Substitutions in a minibinder against a GIY-YIG domain protein

A tryptophan stands out from one helix of the target, a GIY-YIG domain-containing protein from Pseudomonadota, with an arginine one turn before it and a glutamate one turn after. Together with a neighboring patch rich in aromatic residues, it formed the site for a helical minibinder of 94 residues.

Target sequence: MRQGWVYIMASGRSGTLYTGVTSDLIRRVWQHREGMLEGFTKRYNCKRLVWYEGPAQIEAAISREKAIKAWQRAWKLRAIEAMNPDWDDLWPGLFGDGMSPEAWLATHFPEAGRD

Starting binder sequence: SKLKRAARILRRLVGKMDSSLAQIAFIMLYAIFQADIERRARKYPHLRKLARRYKRRARAIGYEFFAAEPGEIAEILEKLISLAEEYIRAVEAQ

The two are predicted to dock like this:
Amino acid sequence: MRQGWVYIMASGRSGTLYTGVTSDLIRRVWQHREGMLEGFTKRYNCKRLVWYEGPAQIEAAISREKAIKAWQRAWKLRAIEAMNPDWDDLWPGLFGDGMSPEAWLATHFPEAGRD
Amino acid sequence: SKLKRAARILRRLVGKMDSSLAQIAFIMLYAIFQADIERRARKYPHLRKLARRYKRRARAIGYEFFAAEPGEIAEILEKLISLAEEYIRAVEAQ
């Protein structure tokens, strides 16, 4: 089964919103954050992941993304705040349990601290 | 340095990683690498040209990572490890 995620990027609290769909949430959000995707999110600095839904079948995720894109802004804000009331960046929680890169390495490769 | 330690560890382990772990390791090494480049460029003006060159080269590998199939991720991680090792040698030669 091919999986999909629907997600919302923001420029900040009450900022500009971008809705997308992807088969690989971690890499897609990384690309937004690194400015590697030309277009809306780069132009408007939408680099904070504030909401996502999935996994689902990719076709269902595509249909869901189209529906969410048609939502009024107030409905998107309500959905974001229901899941993420503080508008935290959800990116670190997708991997590493929110750890810094250094802490993640130390946890997964304990011998990293020994030369 | 954190970058030197990370590169050493990941060099030893990259051949044993599945695609999920390699993906996370890439993101982590990329972050450590970019941070080291930016820190040295700020602290040592004579390294700014070298820093710009390696920042660009690392970013190119980031685009490869973006386009990669799961089975290609470990190979692309090896490219980033190699670039970090090269960068460390270049910095230490200054």

All structures and binding outcomes described here were computed, and none has been measured.

In the starting model, the binder's second helix lay across that tryptophan, W30, and the target's W91, F95 and W104. Its first helix covered target L105 and F109, while its third ran past target R27, Q31 and M36. Each variant was made from the working design, the best so far, and compared with it.

The first variant combined K2R with I73E and scored below the starting design. Binder K2, on the first helix, had formed a salt bridge with target E102, while I73, on the fourth, only grazed target R27. The new complex could not be modelled with confidence, and neither substitution could be blamed alone.

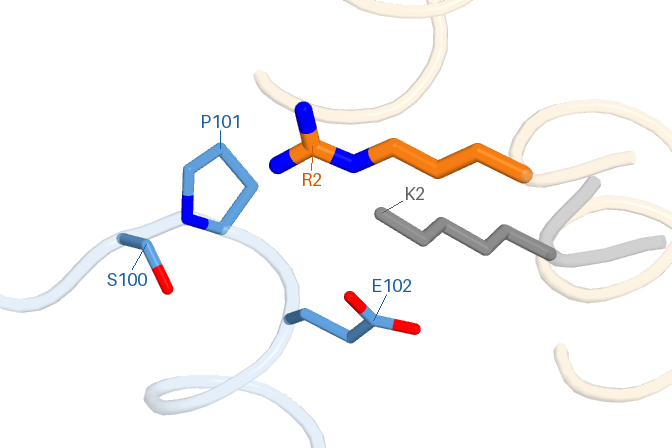
K2R near target S100, P101 and E102, with the old side chain in gray, the new one in orange and target residues in blue. Here and below, any dashes link polar atoms that lie close in one sampled model; the text goes by what most predictions agree on, which may be fewer bonds.

I24Y, on the second helix, came out behind in the prediction. The isoleucine had rested against target F95 and W104, and with tyrosine there was no reliable binding geometry. A rigid ring tipped with a hydroxyl was probably too bulky or too polar for that hydrophobic spot.

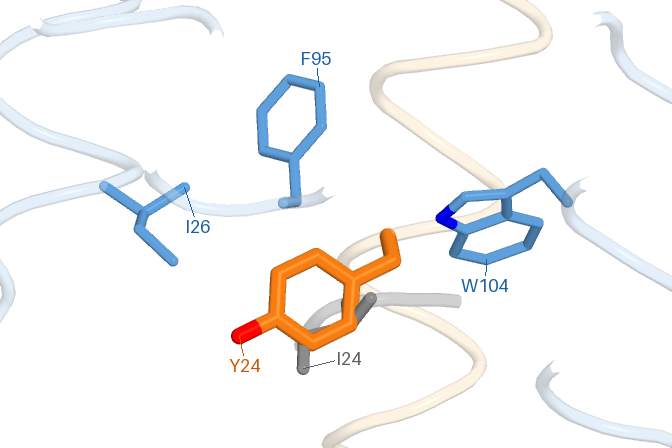
I24Y with target I26, F95 and W104.

Y63F, on the third helix, scored about level with the working design and was not kept. Both rings lay against target M36, so the tyrosine hydroxyl seemed to contribute little.

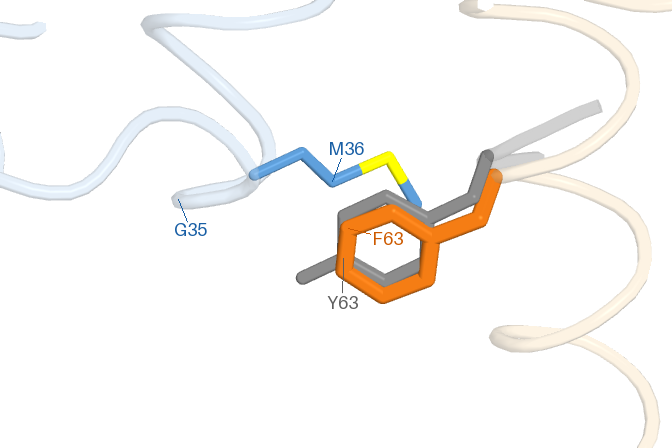
Y63F beside target G35 and M36.

I73Y left the prediction essentially unchanged. The tyrosine turned a marginal contact with target R27 into a hydrogen bond, and further hydrogen bonds appeared from binder Q23 to target D24 and from the binder's F66 backbone to R27. However, Q23 stopped packing against R27, and binder I27 lost touch with target F95. The gains and losses may have cancelled, and the isoleucine stayed.

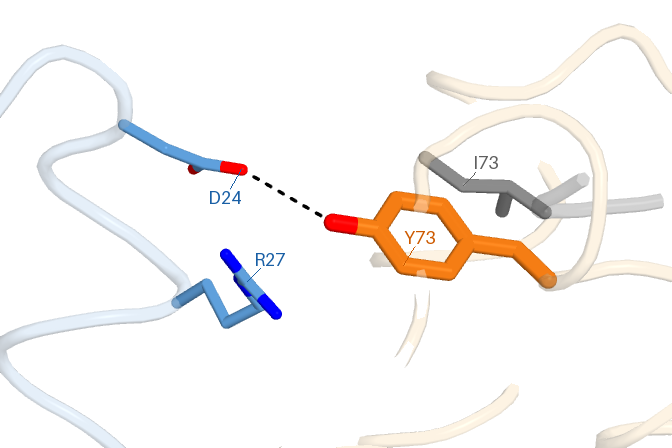
I73Y with target D24 and R27.

Y30H, on the second helix, was expected to reduce affinity. The binder's tyrosine had packed against target W30 and E34, whereas the histidine variant could not be placed reliably. The smaller, more polar ring presumably covered the tryptophan less well.

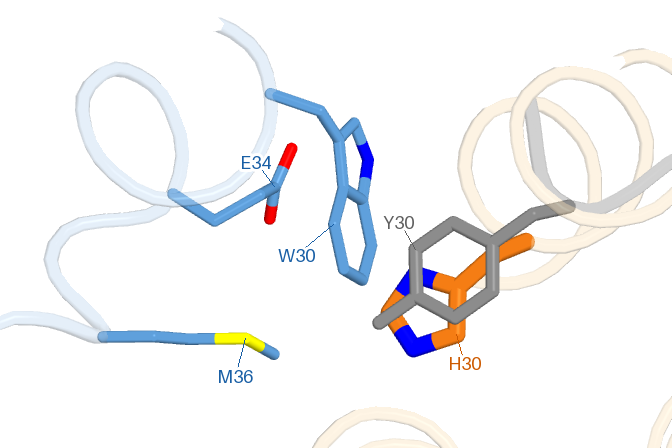
Y30H near target W30, E34 and M36.

Y30K, at the same position, scored far below the working design, again without a dependable model. Lysine might in principle have paired with target E34, but it offered no ring to lay against target W30. Taken together, the two replacements suggested that broad aromatic packing mattered more here than complementary charge.

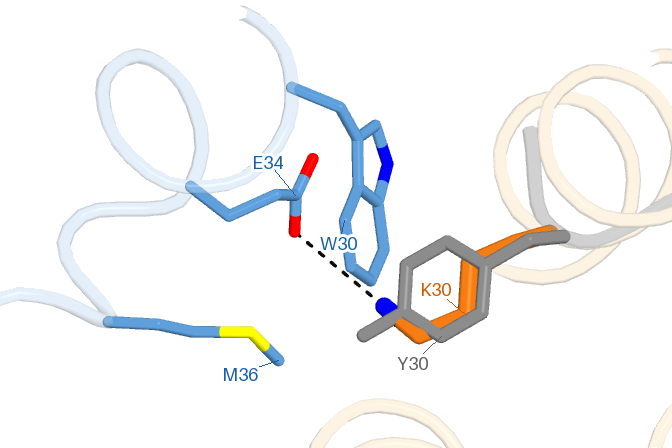
Y30K near target W30, E34 and M36.

K2I together with I24M came out about even and was not carried forward. Isoleucine at binder position 2 still touched target E102 but gave up the salt bridge. Methionine at 24 kept the contacts with target F95 and W104 and also reached target I26. Its flexible, nonpolar chain apparently fitted where tyrosine had not, although a gain at one position could have masked a loss at the other.

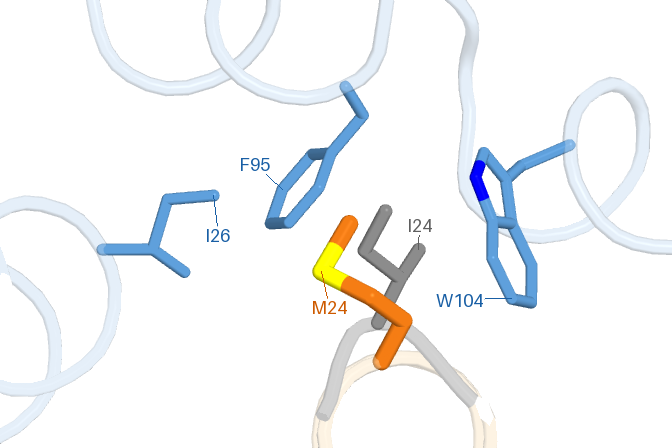
I24M with target I26, F95 and W104.

I27N was markedly inferior by the score. From the middle of the second helix, the isoleucine had contacted target W30, W91 and F95, and the asparagine variant yielded no trustworthy complex. Burying an amide among those rings would likely strip away its water without supplying enough hydrogen bonds in return.

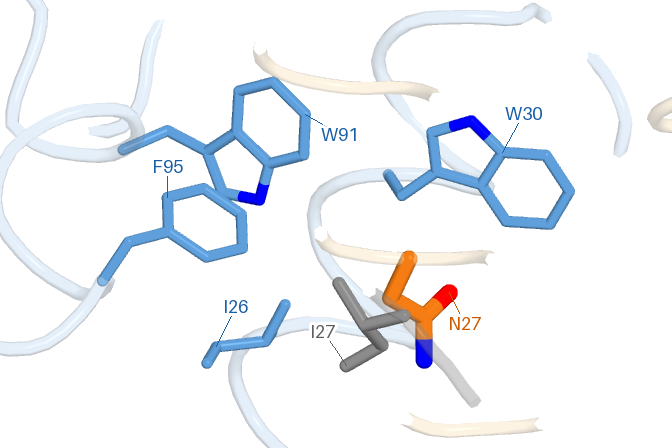
I27N among target I26, W30, W91 and F95.

L13R, on the first helix, came out far ahead in the prediction and became the working design. Arginine lay against target F109 as leucine had, and the only other change was that binder I27 lost its contact with target F95, so the contacts did not explain the gain. Possibly this position suited a side chain that could pack with its stem while presenting a polar tip to water.

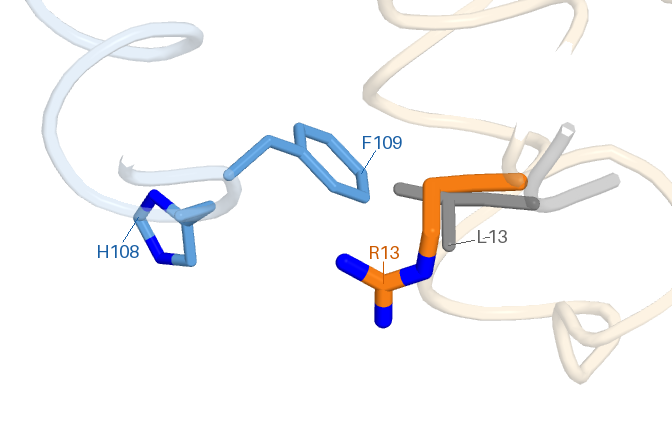
L13R beside target H108 and F109.

R13Q with Q23T scored about the same as this new working design. Glutamine at 13 preserved the contact with target F109. On the second helix, binder Q23 had been both packing against and hydrogen bonding to target R27, and threonine kept only the packing. Unless the substitutions offset each other, neither that bond nor the charge at 13 appeared essential. The binder retained R13 and Q23.

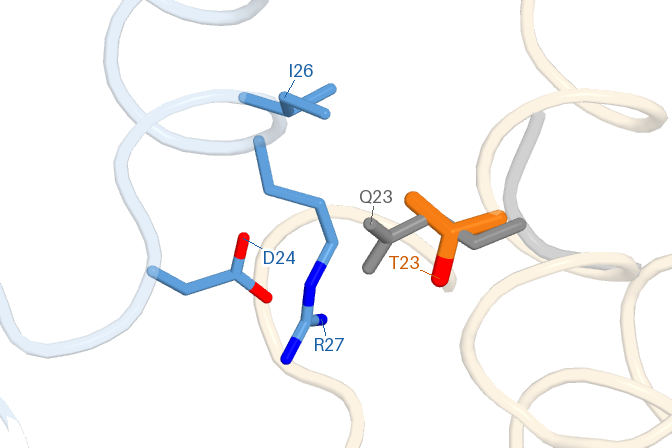
Q23T with target D24, I26 and R27.

A25S, also on the second helix, made no appreciable difference to the score and was set aside. Alanine had sat against target W104, while serine only brushed W104 and nearby F109. That small nonpolar contact was probably a minor part of the interface.

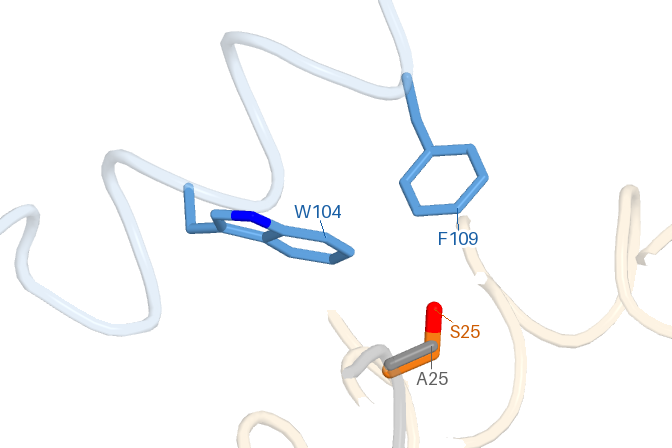
A25S near target W104 and F109.

F66L, on the third helix, was expected to enhance affinity greatly and joined L13R in the working design. Phenylalanine had contacted target Q31 and L37, with a backbone hydrogen bond to Q31. Leucine gave up that bond and L37, but packed against target R27, W30, Q31 and M36. The compact, branched side chain seemed to settle beside the tryptophan more readily than the flat ring had.

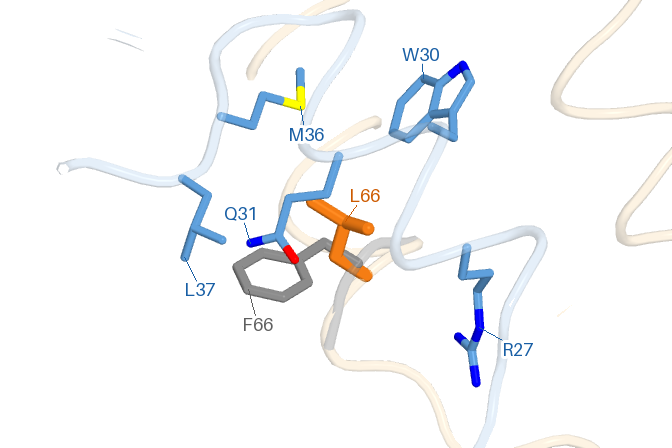
F66L among target R27, W30, Q31, M36 and L37.

A68E, in the loop after the third helix, fell far behind in the prediction. The alanine backbone had hydrogen bonded to target R27. Glutamate scarcely reached that arginine, and binder L66 lost its packing against it as well. Although the charges were complementary, no salt bridge formed, and the larger side chain probably disturbed the close approach of the loop.

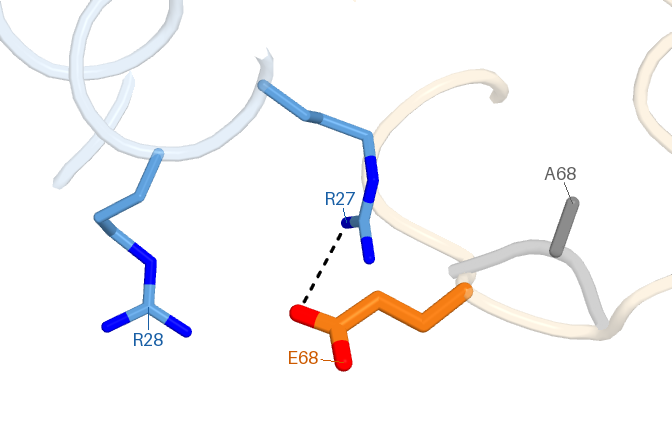
A68E near target R27 and R28.

A68G scored on a par with the working design, which kept its alanine. Glycine maintained the backbone hydrogen bond to target R27, supporting the idea that this position worked through its main chain and needed only a small residue.

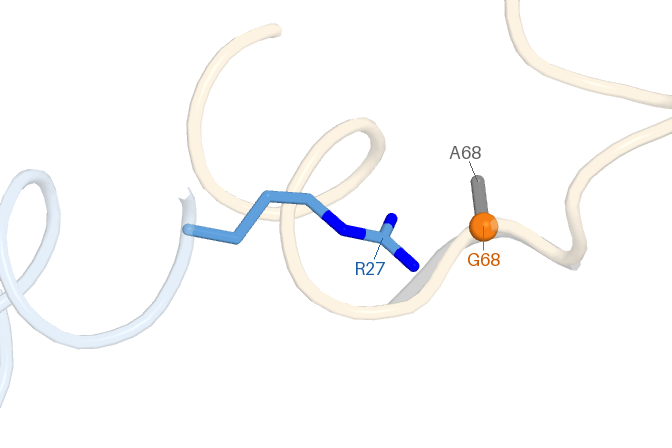
A68G beside target R27.

Q23K with Q34K was superior by the score, and both substitutions were carried forward. Binder K23 still packed against target R27 but exchanged the hydrogen bond to it for a salt bridge with target D24. Further along the second helix, binder Q34 had made no consistent target contact, whereas K34 paired with target E34. Matching these acids on either side of the hydrophobic center plausibly accounted for the gain, though neither lysine was tested alone.

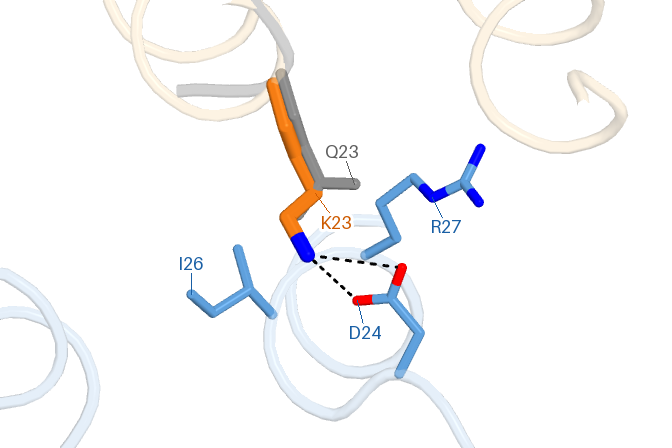
Q23K with target D24, I26 and R27.

Y63K came out roughly level in the prediction and was not adopted. Tyrosine had rested on target M36, which lysine barely reached. As phenylalanine had also been neutral earlier, this contact appeared to carry little weight.

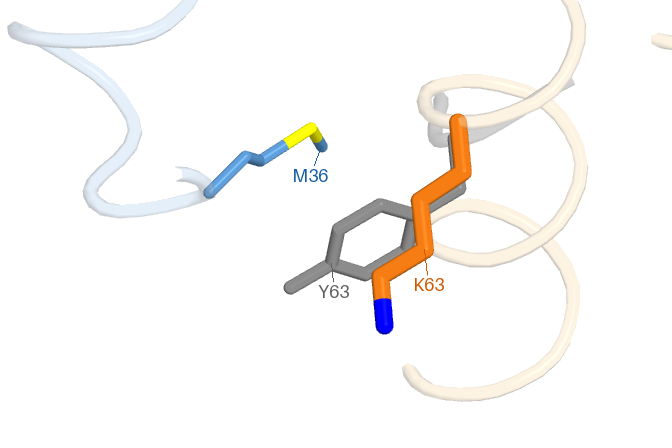
Y63K beside target M36.

The best design overall carried L13R, Q23K, Q34K and F66L. It scored far above the start, and its interface was predicted with confidence.

Final binder sequence: SKLKRAARILRRRVGKMDSSLAKIAFIMLYAIFKADIERRARKYPHLRKLARRYKRRARAIGYEFLAAEPGEIAEILEKLISLAEEYIRAVEAQ

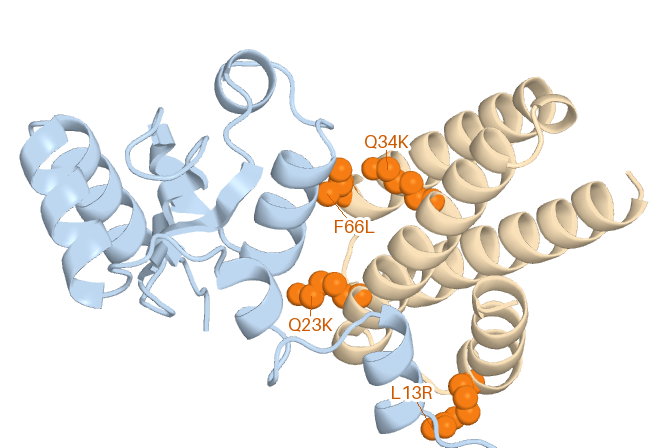
The final complex, with the target in pale blue, the binder in pale orange and the side chains that differ from the start as orange spheres.

Against this target, the predictions favored a hydrophobic second helix, with binder F26, I27 and Y30 gathered around target W30, and binder I24 and M28 against target F95 and W104. Among the positions varied, 27 called for a nonpolar side chain, 30 for a large aromatic ring, and 24 for isoleucine or perhaps methionine. On the third helix, leucine at 66 extended the packing around W30 and was much preferred to phenylalanine.

Around that center, the models favored arginine, or possibly glutamine, at binder 13 against target F109, the lysine pair at 23 and 34 facing target D24 and E34, and a small residue at 68 whose backbone could reach target R27. Binder positions 25 and 63 tolerated the replacements tried. The changes to avoid, by these predictions, were asparagine at 27, histidine or lysine at 30, tyrosine at 24, glutamate at 68, and the combination of K2R with I73E.